Student: What is the target, and where does the binder sit?

Tutor: It is an anti-sigma factor antagonist from Planosporangium, possibly a single domain of it. The site is mostly helical, with a hydrophobic patch beside several arginines. Every statement about binding here, structures and rankings alike, comes from computation rather than experiment.

Student: The target sequence is: MDTSGHEIGPAPLQIDRSSDGHGRVCLAVAGELDISNLDRLRHAVDGVLAEPGVTALVLDLRPLQFIDSSGVQVLMRGRRTAAGRGIDFGILNAHGKVLRVLSVLGVHDVLSITEQPEL

The starting minibinder, 72 residues long, is: PLLPGAEILEIAKDKKDPDIATLYVDYRGNFLVVKVKLEGGKAKVLSFNSENPAAREVADDIARMYQELVNQ

Backbone model:
């Protein structure tokens, strides 16, 4: 506990779900992902993967500003769970520090899905 | 199990050298990335990432797990 307060809260994280209504789900992950809040993402991912009729889960990392190795572990475990259930899984739009962490660990290609068309 | 508390999440073989592989491992909540090379049926650690002080100790055990999987 730091000297300026009585408790330290978790890093900011927001997860916004959307769906095409035909089995494709997107989770937009905003803020910072680390040990203090990774359970929220883990629960959201596990929940989607357990739903009947889900055929694809995409994590949109555009609003994500930070990830550490614990957050990367959640992504890799989610991918393994999805594969075991025949669900397509991937990430999109990693950039900045997040892209660098994923690239250094060698997992960006493993976690990426089909490229989006150029705008 | 050779290393209790370890789960291999993915094994990625090197495109140019089939004796080189990268193992992505969950070890008691720690995410480990261990690159190994097989030489004569024995696995040698080439590199690992770790924020955990025990990573060097378990990297050899992870390589041995891979060696056992390949030699079966």

How does p.Ile8Arg compare with that start, our first working design?

Tutor: The binder's Ile8, on strand 1, only grazes target Arg80. The variant ranks far lower and has no reliable pose. A positive charge beside the target's arginines is probably repelled.

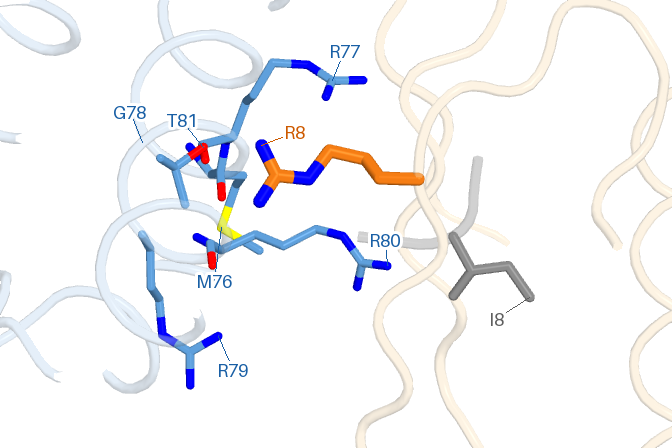
The p.Ile8Arg variant is laid onto the earlier pose near target Arg77, Arg79 and Arg80, with the old side chain gray, the new one orange and target residues blue. Here and below, any dashes link polar atoms that lie close in one sampled model; only those that persist from model to model count as bonds in the text.

Student: What about p.Glu7Met/p.Leu9Val, on the same strand?

Tutor: Glu7 forms salt bridges with target Arg77 and Arg80, while Leu9 brushes those two and Met76. This pair also ranks far lower, with its placement unresolved. Losing the charge may matter, but the substitutions cannot be separated.

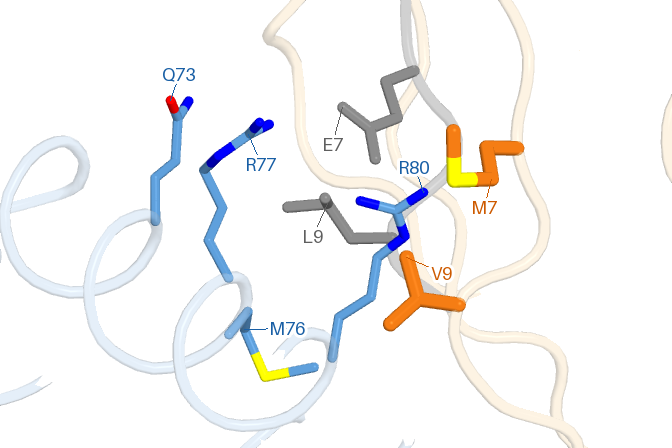
Here p.Glu7Met/p.Leu9Val appears with target Met76, Arg77 and Arg80.

Student: And p.Asn30Pro?

Tutor: Asn30, on strand 3, makes slight contact with target Gln73. Proline ranks lower, and no dependable pose emerges. Lacking a backbone NH, it may disturb the strand.

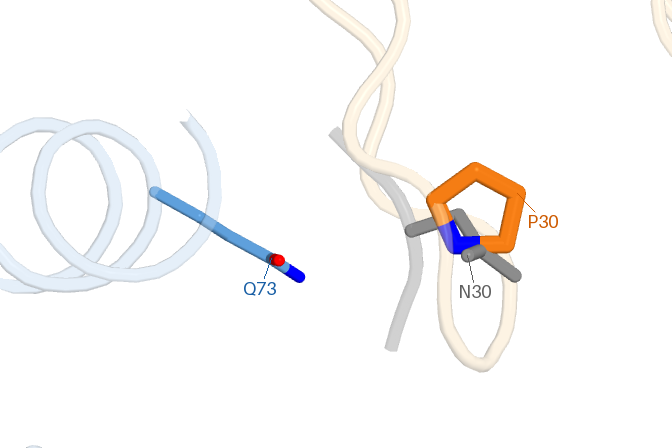
The p.Asn30Pro variant is laid onto the earlier pose beside target Gln73.

Student: What does p.Tyr24Ile do?

Tutor: Tyr24, on strand 2, rests against target Met76 and Val107 and hydrogen-bonds to the Gly106 backbone. The variant ranks far lower. Its pose is uncertain, but isoleucine is shorter and has no hydroxyl, so both roles probably suffer.

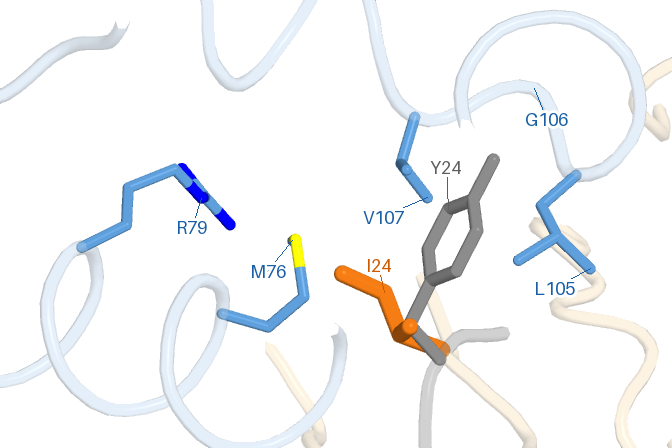
Target Met76, Gly106 and Val107 are drawn around p.Tyr24Ile.

Student: How does p.Glu7Asp fare?

Tutor: It shortens the acid that pairs with target Arg77 and Arg80. The ranking is about level, so the working design keeps glutamate. Aspartate makes both salt bridges, suggesting that either length serves.

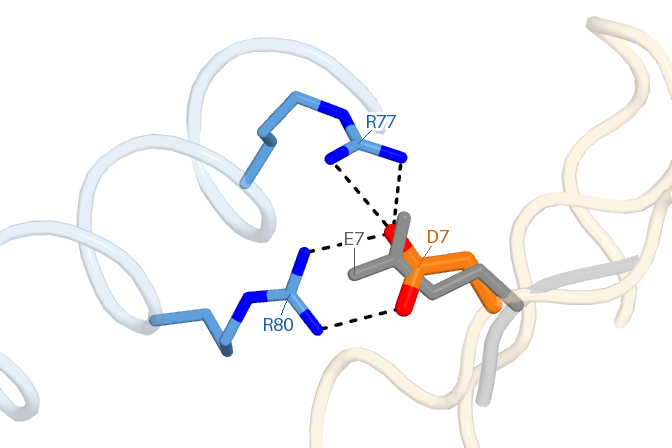
Here p.Glu7Asp appears with target Arg77 and Arg80.

Student: And p.Glu7Gly?

Tutor: That removes the side chain bridging those arginines, and it ranks lower, without a trustworthy pose. Set beside aspartate, this suggests that the negative charge matters, though glycine could also loosen the strand.

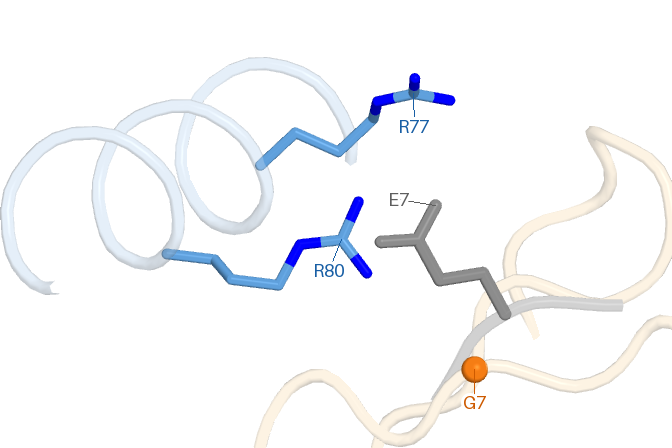
Target Arg77 and Arg80 are drawn beside p.Glu7Gly.

Student: What happens with p.Tyr24Leu/p.Val33Thr?

Tutor: Tyr24 contacts target Met76, Gly106 and Val107, and Val33, on strand 3, skims target Leu105. The pair ranks lower and cannot be placed with confidence. Losing the aromatic ring is a plausible cause, although the more polar threonine may contribute.

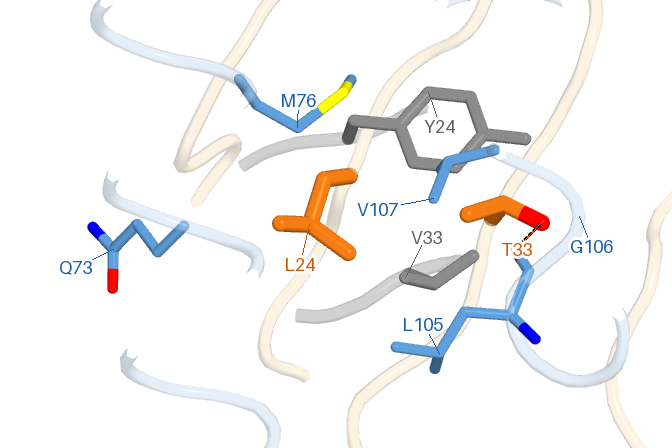
This view shows p.Tyr24Leu/p.Val33Thr with target Met76, Leu105 and Val107.

Student: What about p.Tyr24Trp?

Tutor: It replaces the same tyrosine, with its Met76 and Val107 packing and its bond to Gly106. This variant ranks higher and becomes the working design. Trp24 lies against target Met76, Gly106, Val107 and Val110 and hydrogen-bonds to the Leu105 backbone. The larger ring probably helps by covering more hydrophobic surface while still offering a hydrogen-bond donor.

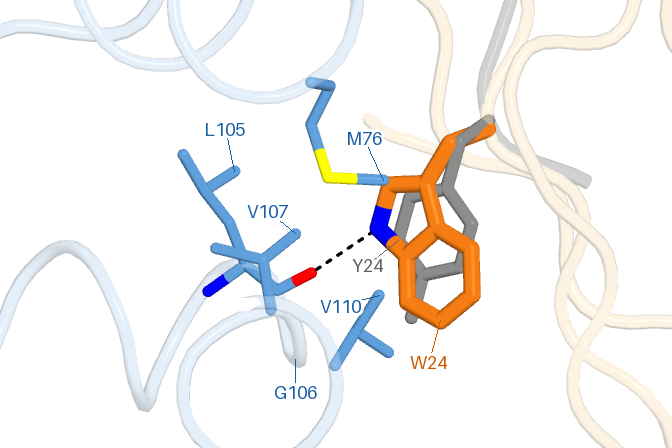
Target Met76, Leu105, Gly106, Val107 and Val110 are drawn around p.Tyr24Trp.

Student: And p.Asn49Trp/p.Ala55Leu?

Tutor: Neither Asn49, on strand 4, nor Ala55, on helix 1, touches the target consistently. Together the substitutions rank higher, and both are carried forward. Trp49 settles against target Ser69 and Leu105, and the binder's Glu51 gains packing and a hydrogen bond with Ser69. Leu55 has no lasting contact. A broader interface may explain the gain, but neither substitution is tested alone.

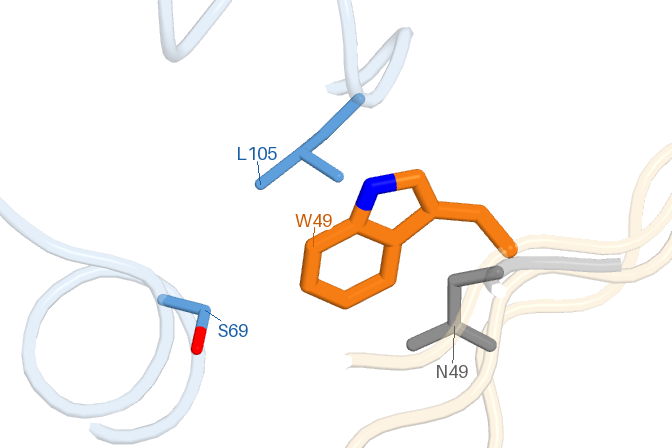
Here p.Asn49Trp appears with target Ser69 and Leu105.

Student: How does p.Glu10Phe/p.Trp24Tyr do?

Tutor: Glu10, on strand 1, forms a salt bridge with target Arg79, and Trp24 covers the hydrophobic patch. The result ranks far lower. Phe10 leans on target Met76, Arg79 and Val110, while Tyr24 resumes its earlier contacts. The new packing apparently cannot make up for a lost salt bridge combined with the smaller ring at 24.

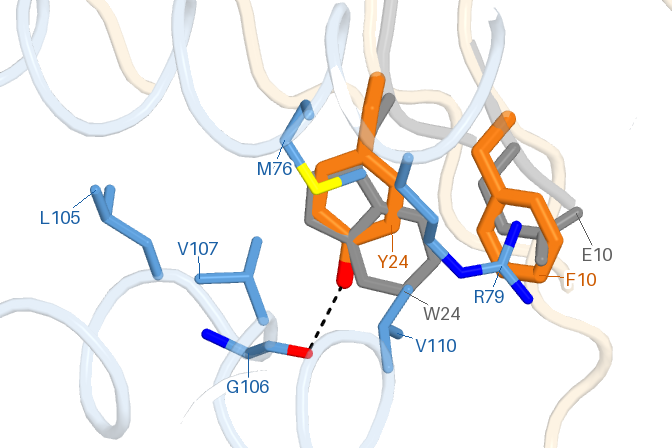
This view shows p.Glu10Phe/p.Trp24Tyr with target Met76, Arg79, Val107 and Val110.

Student: What about p.Lys15Gly/p.Glu51Arg?

Tutor: Both sit in binder loops, Lys15 grazing target Asp109 and Glu51 bonding to target Ser69. The variant ranks far lower, with no settled pose. Arginine may spoil the Ser69 contact, or glycine may make its loop too flexible.

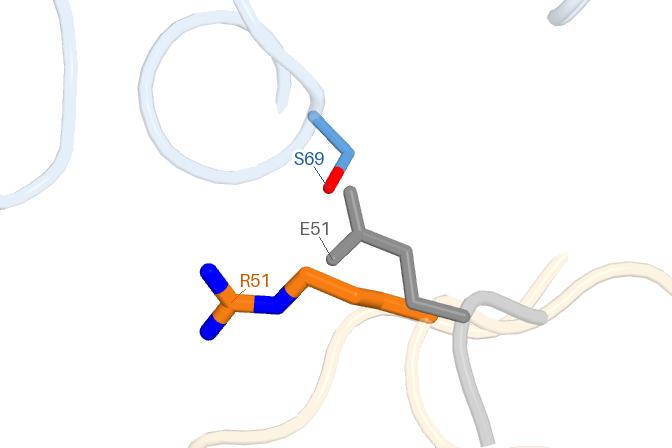
Target Ser69 is drawn beside p.Glu51Arg.

Student: And p.Leu9Phe?

Tutor: In the working design, Leu9 nestles against target Met76 and Arg77. Phenylalanine ranks far lower. There is no reliable pose to inspect, but the rigid ring may be too bulky for that space.

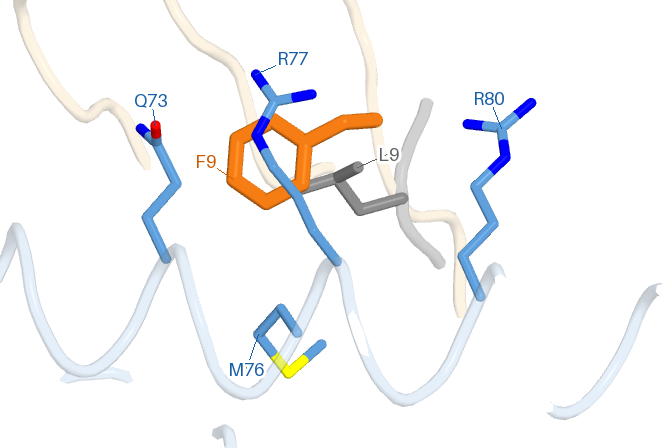
Here p.Leu9Phe appears with target Gln73, Met76, Arg77 and Arg80.

Student: What does p.Glu7Asp/p.Ala59Lys give?

Tutor: Glu7 bridges target Arg77 and Arg80 and also rests against the latter, while Ala59, on helix 1, has no stable target contact. The pair ranks higher, so both join the working design. Asp7 keeps both bridges, and Lys59 makes no steady contact. Elsewhere, binder Phe31 gains packing with target Leu105, and binder Leu9 loses its packing with Met76. These contacts do not clearly explain the gain, and aspartate alone makes little difference in the starting design.

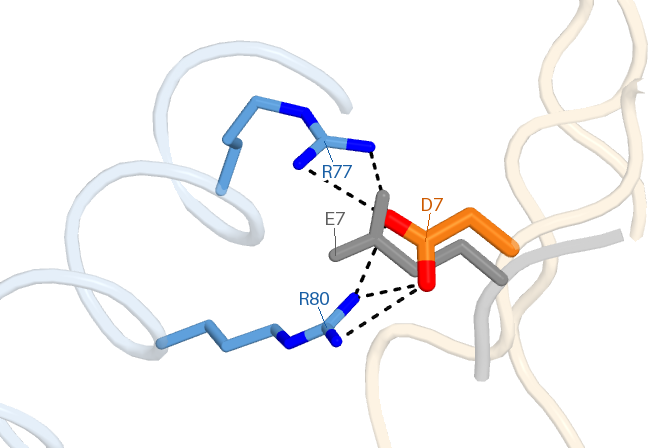
This view shows p.Glu7Asp with target Arg77 and Arg80.

Student: How about p.Leu9Glu/p.Phe31Leu?

Tutor: Leu9 now only brushes target Gln73, Met76, Arg77 and Arg80. Phe31, on strand 3, presses against target Val72, Gln73, Met76 and Leu105. This variant ranks far lower, and its placement is unclear. Leucine may fill the ring's space poorly, and an acid at 9 may be unwelcome near Met76 despite the neighboring arginines.

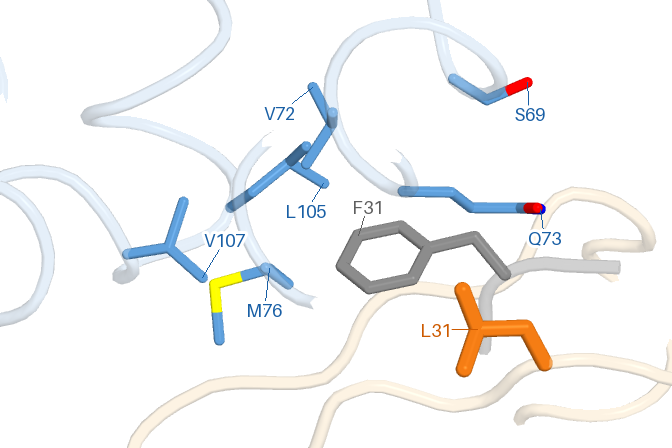
Target Val72, Gln73, Met76 and Leu105 are drawn around p.Phe31Leu.

Student: And p.Glu10Asp/p.Glu51Met?

Tutor: Glu10 pairs with target Arg79, and Glu51 hydrogen-bonds to target Ser69. The combination ranks lower. Asp10 retains the salt bridge, whereas Met51 hardly reaches Ser69. The missing hydrogen bond is a plausible cause, though the shorter acid could share the blame.

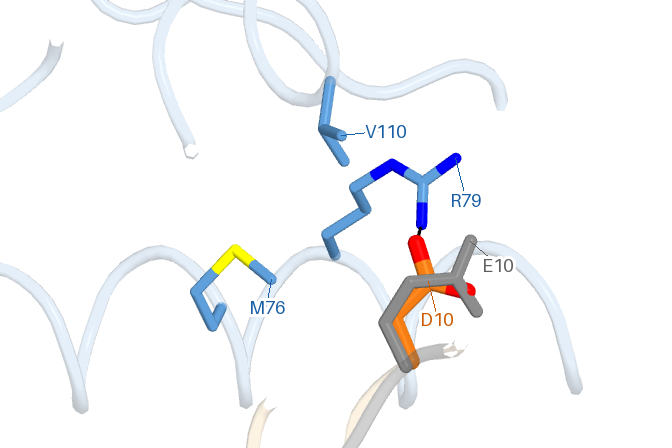
Here p.Glu10Asp appears with target Met76, Arg79 and Val110.

Student: What happens with p.Leu9Ile/p.Asn30His?

Tutor: Leu9 lightly touches target Gln73, Met76, Arg77 and Arg80, and Asn30 skims Gln73. The variant ranks lower. Ile9 fits against Met76 and Arg77, His30 still only grazes Gln73, and the binder's Glu10 and Asp26 gain packing with Met76 and Arg77, respectively. The added contacts leave the drop unexplained.

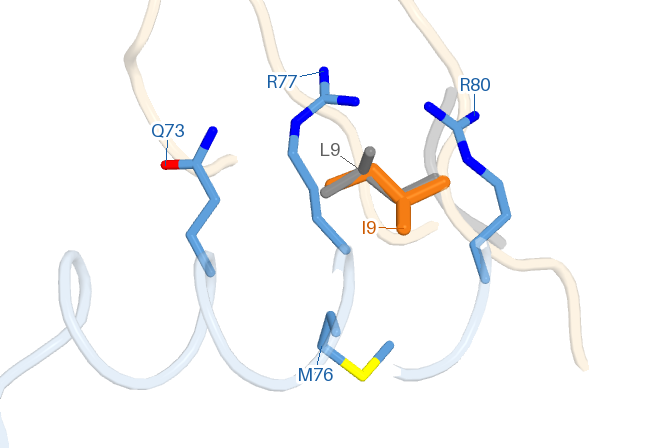
This view shows p.Leu9Ile with target Gln73, Met76, Arg77 and Arg80.

Student: Which design is best overall?

Tutor: The one carrying p.Glu7Asp/p.Tyr24Trp/p.Asn49Trp/p.Ala55Leu/p.Ala59Lys. It ranks far higher than the start, and its interface is predicted with confidence.

Its sequence is: PLLPGADILEIAKDKKDPDIATLWVDYRGNFLVVKVKLEGGKAKVLSFWSENPALREVKDDIARMYQELVNQ

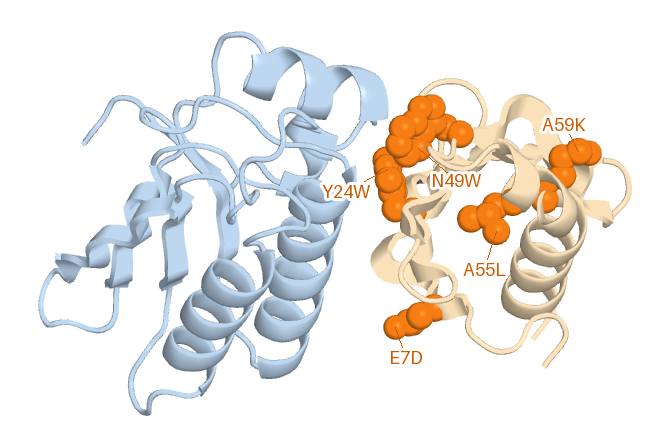
The whole final complex shows the target in pale blue and the binder in pale orange, with side chains that differ from the start as orange spheres.

Student: So what does this target want from a binder?

Tutor: The predictions favor a sheet that presents aromatic rings to the hydrophobic patch and acids to the arginines. The binder's Trp24 covers target Met76, Gly106, Val107 and Val110 and bonds to the Leu105 backbone. It is the only gain traced to a single substitution. Binder Phe31 covers Val72, Gln73, Met76 and Leu105, and Trp49 extends the contact over Ser69 and Leu105.

Among the binder's acids, either aspartate or glutamate at 7 pairs with target Arg77 and Arg80. Glu10 pairs with Arg79, Asp26 engages Gln73 and Arg77, and Glu51 bonds to Ser69. The backbone of binder Ile8 also bonds to Arg80.

The predictions disfavor removing the acid at 7, or placing arginine at 8, isoleucine at 24 or proline at 30. They also favor keeping Leu9, since every variant replacing it ranks lower, though only phenylalanine is tested alone. Extra packing is not by itself a sign of stronger predicted binding, especially when it comes at the cost of a salt bridge.